Computed binder edits against a DUF7448 domain-containing protein from Nocardiaceae

The target was a DUF7448 domain-containing protein from Nocardiaceae, possibly one domain of a longer chain. The binder was an 80-residue helical minibinder. Structures and outcomes alike were computed, and no experiment stands behind any of them.

Target sequence: MDEPINSLVGKTIKNIYMSDEYLKFDTDQGEVSFSVYGDCCSHSYFYDFIGVDKLLNNGPVVSAREVELKESDPRGVVPEHEHEYEYESIKVYGYEIVTEDPNFGPVTTVFSFRNSSNGYYGGELESCSEAPVGLKQITKDVLSPDDLEQVIIEI

Starting binder sequence: RRNSFKELAKSATSLGDAYSIIQLLVAYMVRNARTKKGYTPEQFDADRRELRDGMLERFPDENHELIEEAIEEFIERYLQ

The predicted pose of the binder on its target:
Amino acid sequence: MDEPINSLVGKTIKNIYMSDEYLKFDTDQGEVSFSVYGDCCSHSYFYDFIGVDKLLNNGPVVSAREVELKESDPRGVVPEHEHEYEYESIKVYGYEIVTEDPNFGPVTTVFSFRNSSNGYYGGELESCSEAPVGLKQITKDVLSPDDLEQVIIEI
Amino acid sequence: RRNSFKELAKSATSLGDAYSIIQLLVAYMVRNARTKKGYTPEQFDADRRELRDGMLERFPDENHELIEEAIEEFIERYLQ
Repeated sequence: MDEPINSLVGKTIKNIYMSDEYLKFDTDQGEVSFSVYGDCCSHSYFYDFIGVDKLLNNGPVVSAREVELKESDPRGVVPEHEHEYEYESIKVYGYEIVTEDPNFGPVTTVFSFRNSSNGYYGGELESCSEAPVGLKQITKDVLSPDDLEQVIIEI
Repeated sequence: RRNSFKELAKSATSLGDAYSIIQLLVAYMVRNARTKKGYTPEQFDADRRELRDGMLERFPDENHELIEEAIEEFIERYLQ
């Protein structure tokens, strides 16, 4: 009925943790975590997270949903240099989380995951009962996985 | 086939939506500047202008300073 991401609705986000396989939210109502699934001969991985400060500073999540990011949308475009081999197909799955900003009203935070395959497969965001320990906490936006490495260095 | 930054800016439905669109598009501009081969400073400036022009076209004059400040604030934030 509802998408897994919809489980964030009504919860206030305290901390966010991210890796290529897991996304963990500490909320005022407990942990809400996700993993990404890749069908058969494909690989799914979390990629970016834009608007982190909105989630950490605003009140409860108003809505959360998957959004279609077609190649006509620059958010869904994968630059050719990010392909590891010829004929690699990369699908982008986007998610929008809305919170109420005291100055701007409803504002949107987005994150995405990607699925790499030969073009015949896809991926899915799944609820995870408990994410592994040791995930990196994010407090700034992640423009690409390189930003997760930079967070480590800052410690 | 791709929507221009100007078209995306003009699609904003509210000031909050505009703020969110600005954040997203500037993040993409900075990511492109880091990683996309052939993405020149001239193209960065062109994308910035398209975003600005679309937002100024979409919103009345009283919002223009806020919009321009938001664009530059996000650019500075992501370039840190």

The site on the target combined a greasy strand surface (Ile50, Phe104, Pro106, Val107, Val110) with a loop and helix edge running from Glu71 to Glu82, and a further patch around Asp141, Leu143 and Asp147. Acidic residues, including Asp48, Asp53 and Glu71, were scattered through it. In the starting model, binder helix 2 crossed the strands, the N-terminal loop lay near target Ser72 and Val77, and helix 4 reached target Asp53, Asp141 and Leu143. Each mutant below was built on the incumbent, the best design so far, and compared with it.

The first mutant carried Asn3Lys, Arg34Glu and Tyr78Phe. These edits were predicted to compromise affinity for the target severely, and the starting design stayed the incumbent. Binder Asn3 had shared a backbone hydrogen bond with target Ser72; Lys3 only packed against that residue. Arg34, in helix 2, lost its salt bridge with target Asp147, and Phe78, in helix 4, lost a hydrogen bond to Asp141 and its packing on Leu143. The binder's pose also shifted. Reversing the charge at position 34, opposite an acid, probably contributed.

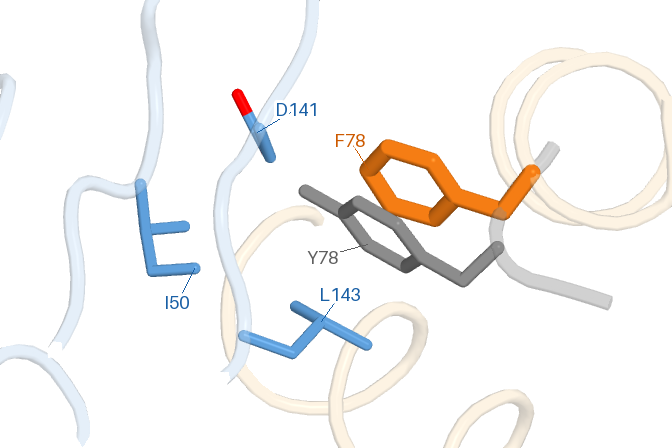
Tyr78Phe on the binder, with the old side chain in gray, the new one in orange, and target residues Ile50, Asp141 and Leu143 in blue. In every panel, a dashed line is a polar contact in that particular model; the discussion ignores those that don't recur across predictions.

The next mutant combined Gln23Glu, Tyr28Phe and Arg48Tyr. With these edits, binding was predicted to weaken, and the incumbent was kept. Gln23, in the middle of helix 2, had hydrogen-bonded to target Lys54 and Asp141; Glu23 bonded to the backbone of Gly51 instead and sat close to Asp141. Phe28 kept its packing on Pro74 but lost Arg75. Residue 48, in helix 3, had no steady contact before or after. Placing one acid near another is a likely part of the cost.

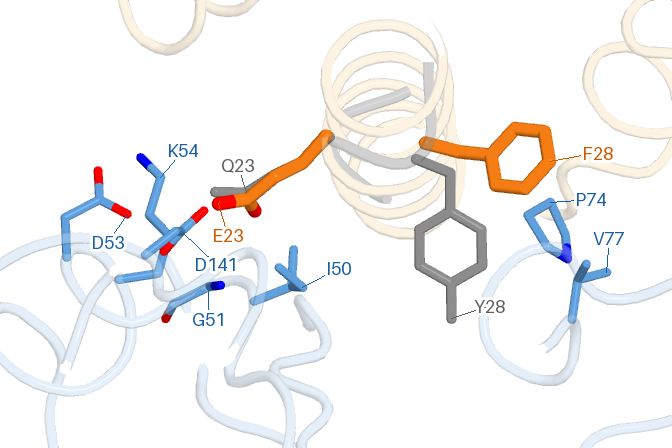
Gln23Glu and Tyr28Phe on the binder, near target residues Ile50, Gly51, Asp53, Lys54, Pro74, Val77 and Asp141.

Three helix 2 edits followed: Ala27Val, Tyr28Gln and Arg31Tyr. Relative to the incumbent, they seemed in the prediction to disfavor complex formation with the target strongly, and they were dropped. Val27 still packed on target Ile50 and added Leu143, while Gln28 exchanged Pro74 and Arg75 for Val77. Arg31 had formed a salt bridge with Asp48; Tyr31 bonded to Tyr47 and packed on Pro79. An uncharged tyrosine could not replace that ion pair, which may explain some of the loss.

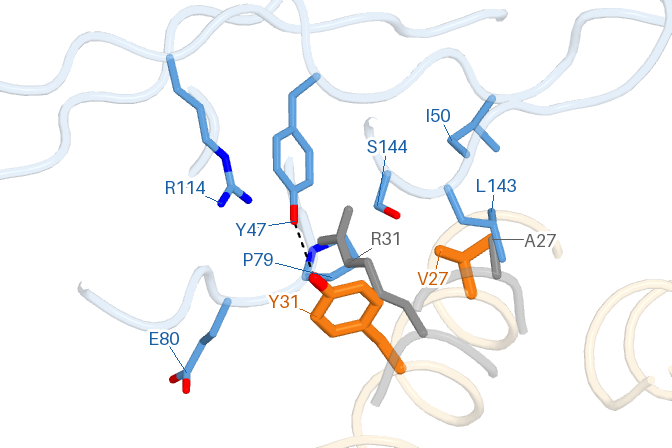
Arg31Tyr and Ala27Val on the binder, near target residues Tyr47, Ile50, Pro79, Glu80, Arg114, Leu143 and Ser144.

A further mutant held Leu15Lys, Arg34Gln and Tyr78Ala. It was predicted to compromise affinity for the target by a wide margin, so the incumbent was unchanged. No reliable placement was obtained, so the new contacts could not be read. In the incumbent, Leu15 merely grazed target Phe104, Arg34 paired with Asp147, and Tyr78 touched Asp141 and Leu143. Neither Gln34 nor Ala78 could offer the charge or the aromatic bulk of the residue it replaced.

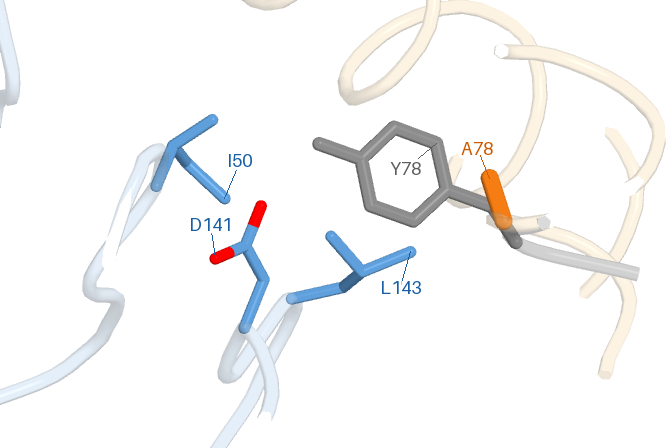
Tyr78Ala on the binder, laid onto the earlier design's pose, with target residues Ile50, Asp141 and Leu143.

Asn3Phe and Tyr78Met were then tried together. With both edits, binding was predicted to improve, and this mutant became the incumbent. Asn3's backbone bond to target Ser72 gave way to Phe3 packing on Ser72 and Pro74. Met78 gave up Tyr78's contacts with Asp141 but kept Leu143. Nearby, Gln23 exchanged its bonds to Lys54 and Asp141 for one to the backbone of Thr108, and Arg2 moved from Val77 to Glu71. Added nonpolar contact is a plausible reason, though the two edits were not separated.

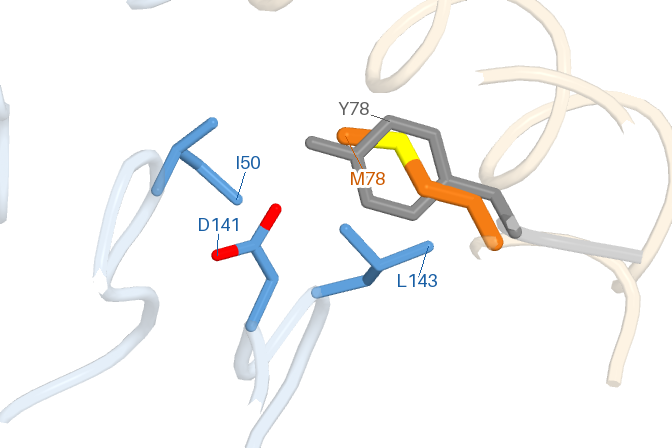
Tyr78Met on the binder, with target residues Ile50, Asp141 and Leu143.

Leu8Ala, Gln23Glu and Met78Arg were made on that new incumbent. Relative to it, they seemed in the prediction to disfavor complex formation with the target strongly, and none was carried forward. Ala8, in helix 1, still touched target Pro74, and Arg78 gained a salt bridge with Asp141 in place of packing on Leu143. Glu23 lost its contacts with Ile50 and Thr108 and lay against Asp141. The pose shifted, and Phe3 lost Ser72. Repulsion between Glu23 and Asp141 may have offset the new salt bridge.

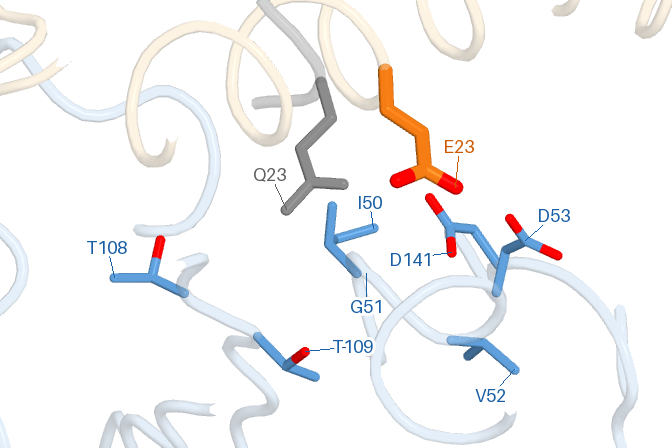
Gln23Glu on the binder, near target residues Ile50, Gly51, Val52, Asp53, Thr108, Thr109 and Asp141.

The next mutant carried Gly16Met and Asn63Lys. It was predicted to compromise affinity for the target greatly, leaving the incumbent in place. Gly16, in helix 2, had made a backbone-to-backbone hydrogen bond with target Phe104; Met16 lost it and packed on Pro106. Residue 63, in helix 4, had no steady contact in either model. The added bulk at position 16 is therefore the likelier cause, though neither edit was tested alone.

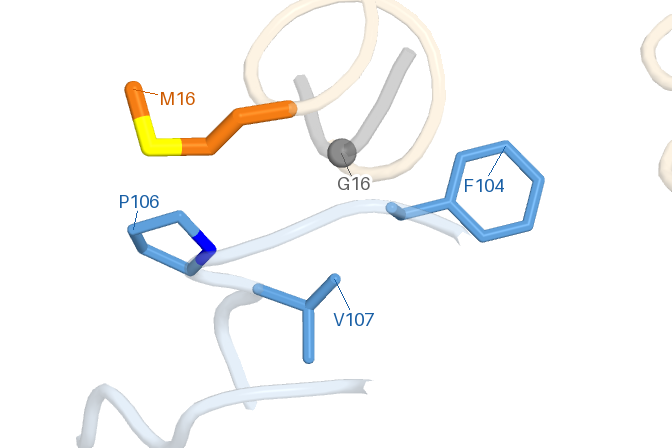
Gly16Met on the binder, near target residues Phe104, Pro106 and Val107.

Asp17Asn, Leu24Ile and Arg77Asp came next. With these edits, binding was predicted to improve, and the mutant became the incumbent. Ile24, in helix 2, kept Leu24's packing on target Arg75 and Val110 and added Pro74. Residue 17 only brushed Pro106 in both models. Asp77, in helix 4, lost a salt bridge with Asp53, so the listed contacts do not fully account for the gain.

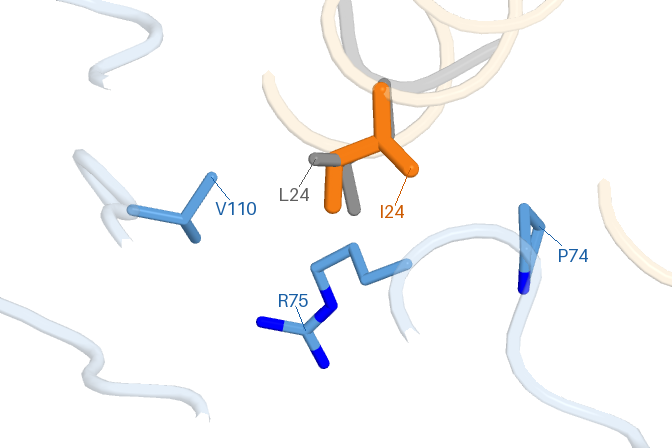
Leu24Ile on the binder, with target residues Pro74, Arg75 and Val110.

Leu15Glu, Gly16Arg and Tyr28Ser formed the next mutant. Relative to the incumbent, they seemed in the prediction to disfavor complex formation with the target strongly, and they were not kept. Glu15 gained a hydrogen bond to target Thr108, but Arg16 lost the backbone bond with Phe104. Ser28 barely reached Pro74, where Tyr28 had packed on both Pro74 and Val77. Arg2 also lost its salt bridge with Glu71. Serine's small size probably accounts for the lost packing at position 28.

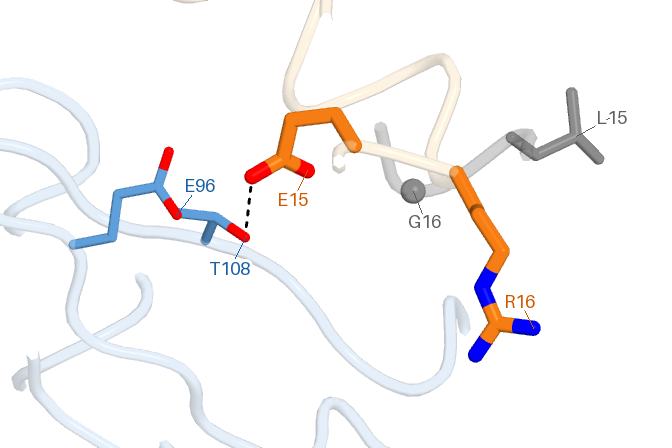
Gly16Arg and Leu15Glu, with the old binder laid onto the new pose, near target residues Glu96 and Thr108.

Another mutant held Phe3Arg, Ile24Leu and Lys37Arg. It was predicted to compromise affinity for the target severely, so the incumbent remained. Phe3 had packed on target Ser72, Pro74 and Val77; Arg3 kept only Ser72. Leu24 exchanged Pro74 for Ile50, and Arg37, in a loop, lost Lys37's contact with His81. Arg2 again lost Glu71. A charged side chain probably suited the nonpolar Pro74 and Val77 less well than phenylalanine.

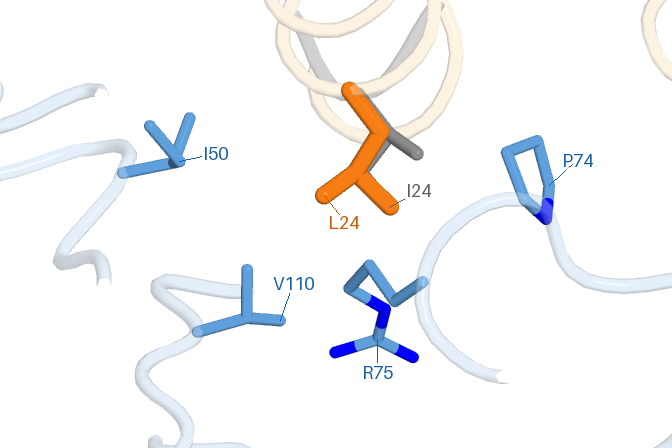
Ile24Leu on the binder, with target residues Ile50, Pro74, Arg75 and Val110.

Arg2Asp and Arg34Lys were tested together. With them, binding was predicted to weaken, and both were set aside. Arg2, in the N-terminal loop, had formed a salt bridge with target Glu71; Asp2 touched the same residue without one. Lys34 lost the salt bridge with Asp147 and only skimmed Leu143. At position 2, two acids facing each other would be expected to repel.

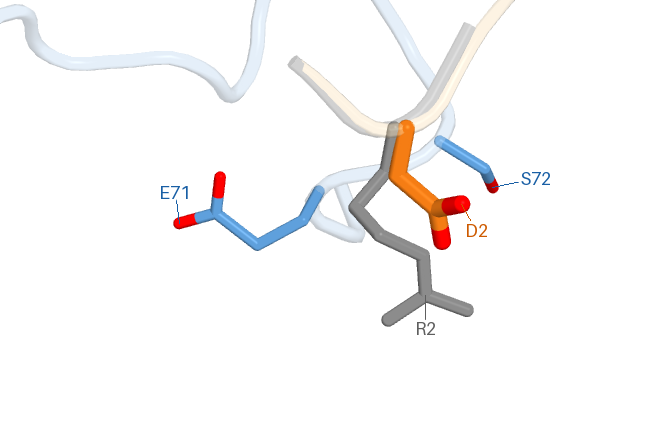
Arg2Asp on the binder, near target residues Glu71 and Ser72.

Phe3Gln, Tyr28Met and Arg31His followed. Relative to the incumbent, they seemed in the prediction to disfavor complex formation with the target strongly, and the incumbent stood. Gln3 lost all steady contact, Met28 kept target Pro74 but not Val77, and His31 exchanged Tyr47 and the salt bridge with Asp48 for Pro79. Ser20 gained a bond to Thr108, while Leu8 lost Pro74. Polar Gln3 probably fitted the nonpolar loop surface poorly.

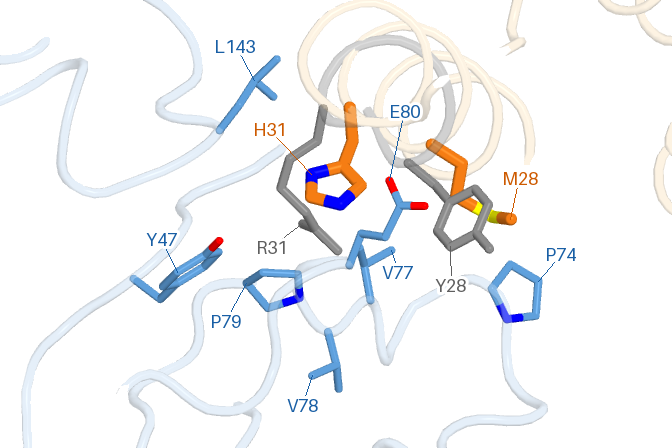
Arg31His and Tyr28Met on the binder, near target residues Tyr47, Pro74, Val77, Val78, Pro79, Glu80 and Leu143.

A subtler pair was Phe3Tyr with Leu66Val. It was predicted to compromise affinity for the target severely, and neither edit was retained. Tyr3 kept target Ser72 but lost Pro74 and Val77, and Val66, in helix 4, no longer reached Phe104. Gln23 gained bonds to Asp53 and Asp141, yet Arg2 lost Glu71. Valine's shorter side chain may explain the lost contact with Phe104.

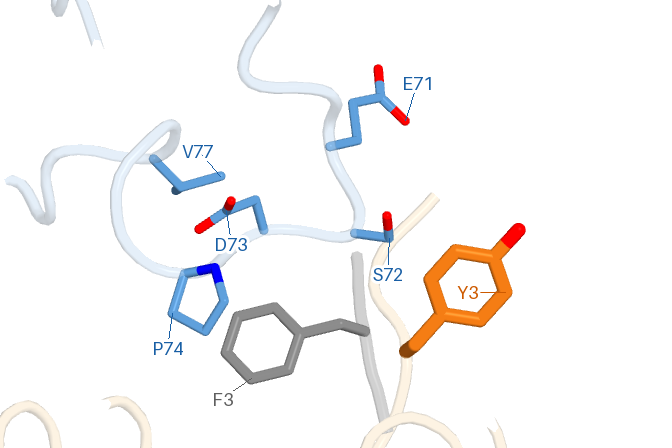
Phe3Tyr on the binder, near target residues Glu71, Ser72, Asp73, Pro74 and Val77.

Arg2Trp and Tyr19Phe made the next mutant. With these edits, binding was predicted to hold steady, and the incumbent was not replaced. Trp2 still packed on target Glu71 but without the salt bridge. Phe19, in helix 2, kept Phe104 and lost Lys54. Leu15 gained Phe104, while Gly16 lost its backbone bond there. Retained aromatic packing at position 19 may have helped limit the cost.

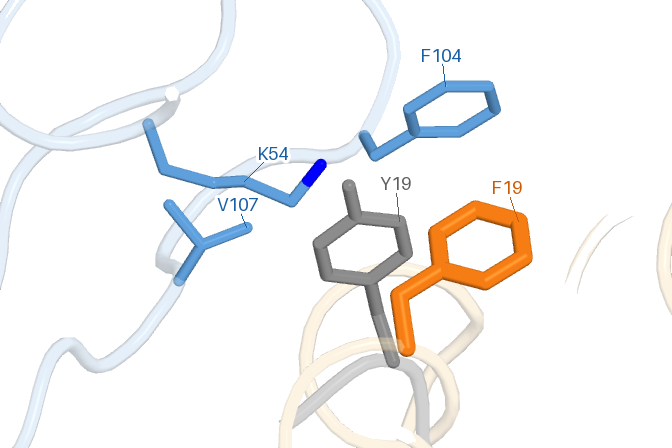
Tyr19Phe on the binder, with target residues Lys54, Phe104 and Val107.

Ala27Leu, Arg34Tyr and Leu66Asp were then combined. Relative to the incumbent, they seemed in the prediction to disfavor complex formation with the target strongly, and they were rejected. Leu27 kept target Ile50 and added Leu143, but Tyr34 lost both Leu143 and the salt bridge with Asp147. Asp66 lost Phe104. A charged aspartate is a poor match for that aromatic surface, a likely contributor.

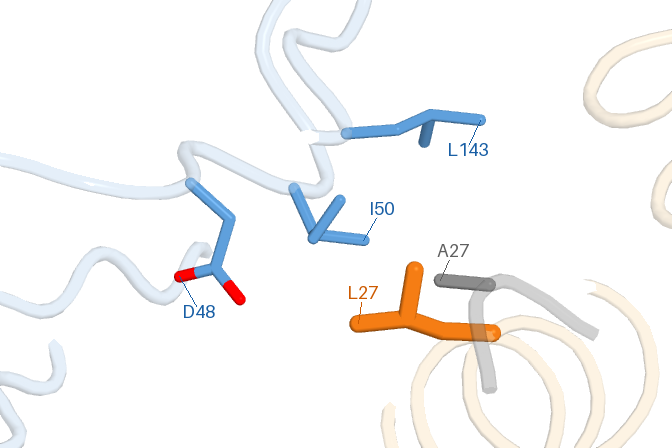
Ala27Leu on the binder, near target residues Asp48, Ile50 and Leu143.

Arg1Gln, Lys36Arg and Ala70Leu came together in the next mutant. It was predicted to boost affinity for the target, and it became the incumbent. Arg36, in a loop, packed on target His81, and Leu70, in helix 4, packed on Phe104; neither position had a steady contact before. Residue 1 had none in either model. Tyr19 and Gln23 both gained hydrogen bonds to Asp53. Leu70's larger nonpolar side chain plausibly helped.

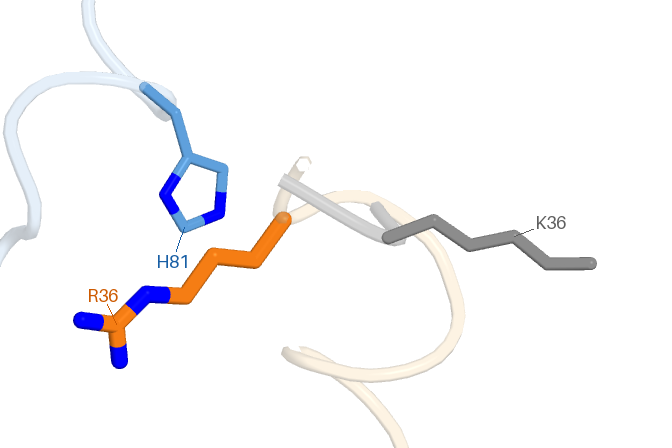
Lys36Arg on the binder, with target residue His81.

Tyr19Pro, Ser20Pro and Thr35Ile all fell in helix 2. With them, binding was predicted to weaken drastically, and the incumbent was kept. The model gave no trustworthy placement, so new contacts could not be assigned. Before the edits, Tyr19 bonded to target Asp53 and packed on Lys54 and Phe104, Ser20 bonded to the backbone of Thr108, and Thr35 bonded to His81. Proline disrupts helices, so two in succession probably disturbed the segment.

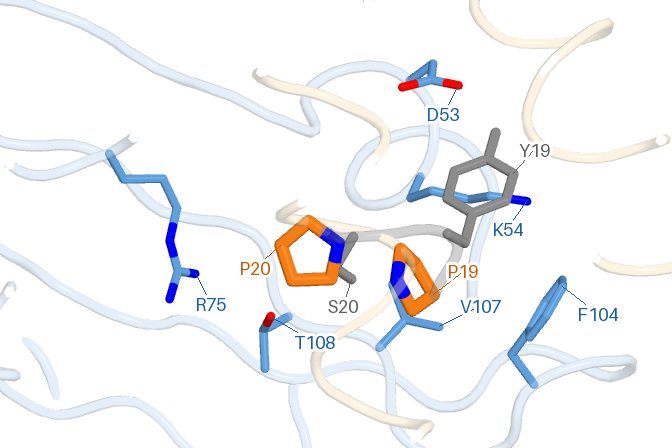
Tyr19Pro and Ser20Pro on the binder, near target residues Asp53, Lys54, Arg75, Phe104, Val107 and Thr108.

Gln23Thr, Arg31His and Leu70Phe were also made on this incumbent. Relative to it, they seemed in the prediction to disfavor complex formation with the target, and they were not adopted. Thr23 lost the bond to target Asp53 and barely met Ile50. His31 kept Tyr47 and bonded to Glu82, but lost salt bridges with Asp48 and Glu82. Phe70 still packed on Phe104. Threonine's shorter side chain may explain the lost bond at position 23.

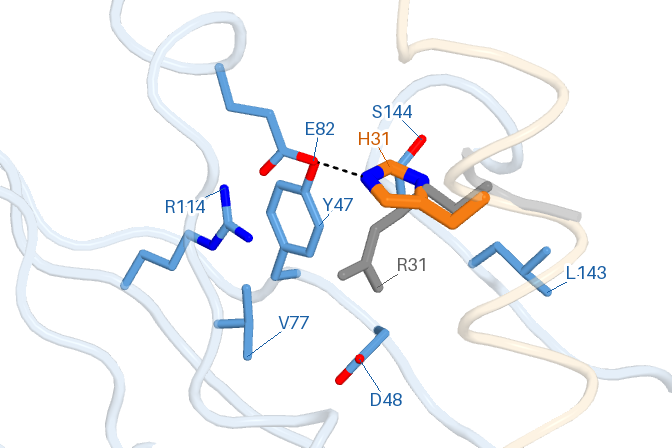
Arg31His on the binder, near target residues Tyr47, Asp48, Val77, Glu82, Arg114, Leu143 and Ser144.

The best design overall was the mutant that added Arg1Gln, Lys36Arg and Ala70Leu to the earlier Asn3Phe, Tyr78Met, Asp17Asn, Leu24Ile and Arg77Asp. It was predicted to bind far better than the starting design.

Final binder sequence: QRFSFKELAKSATSLGNAYSIIQILVAYMVRNARTRKGYTPEQFDADRRELRDGMLERFPDENHELIEELIEEFIEDMLQ

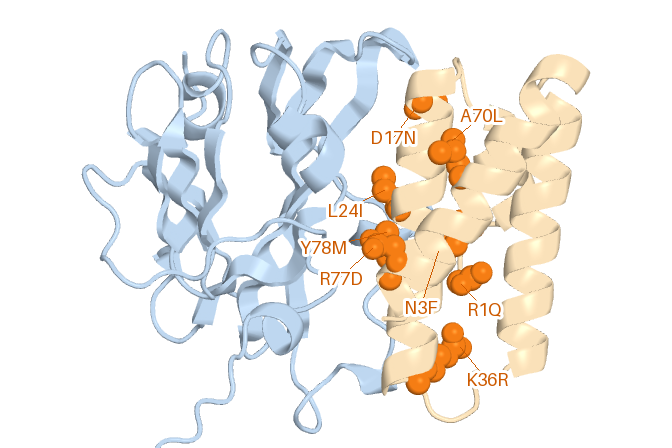
The whole final complex, with the target in pale blue, the binder in pale orange, and the side chains that differ from the start as orange spheres.

Taken together, the predictions favored a binder whose helix 2 covered the target's strands while its N-terminal loop and helix 4 held the edges. Position 3 appeared to want phenylalanine against Ser72, Pro74 and Val77; lysine, arginine, glutamine and tyrosine all appeared in losing mutants. Tyrosine at 28, near Pro74, and isoleucine at 24, across Pro74, Arg75 and Val110, belonged to the best design. Arginines at 31 and 34 answered Asp48, Glu82 and Asp147, and every replacement tried there came in a mutant that lost ground. Position 16 favored glycine, close to Phe104, while leucines at 66 and 70 suited that same aromatic residue. Methionine at 78 served Leu143, and glutamine at 23 was safer than glutamate near Asp141. Position 2 was more tolerant: tryptophan held steady alongside Tyr19Phe, whereas aspartate facing Glu71 appeared in a weaker mutant. The predictions advised against acids beside the target's acids, bulk at position 16, polar or charged residues at position 3, and prolines within helix 2. Because most edits were tested in groups, these preferences remain inferences about each position, not isolated effects.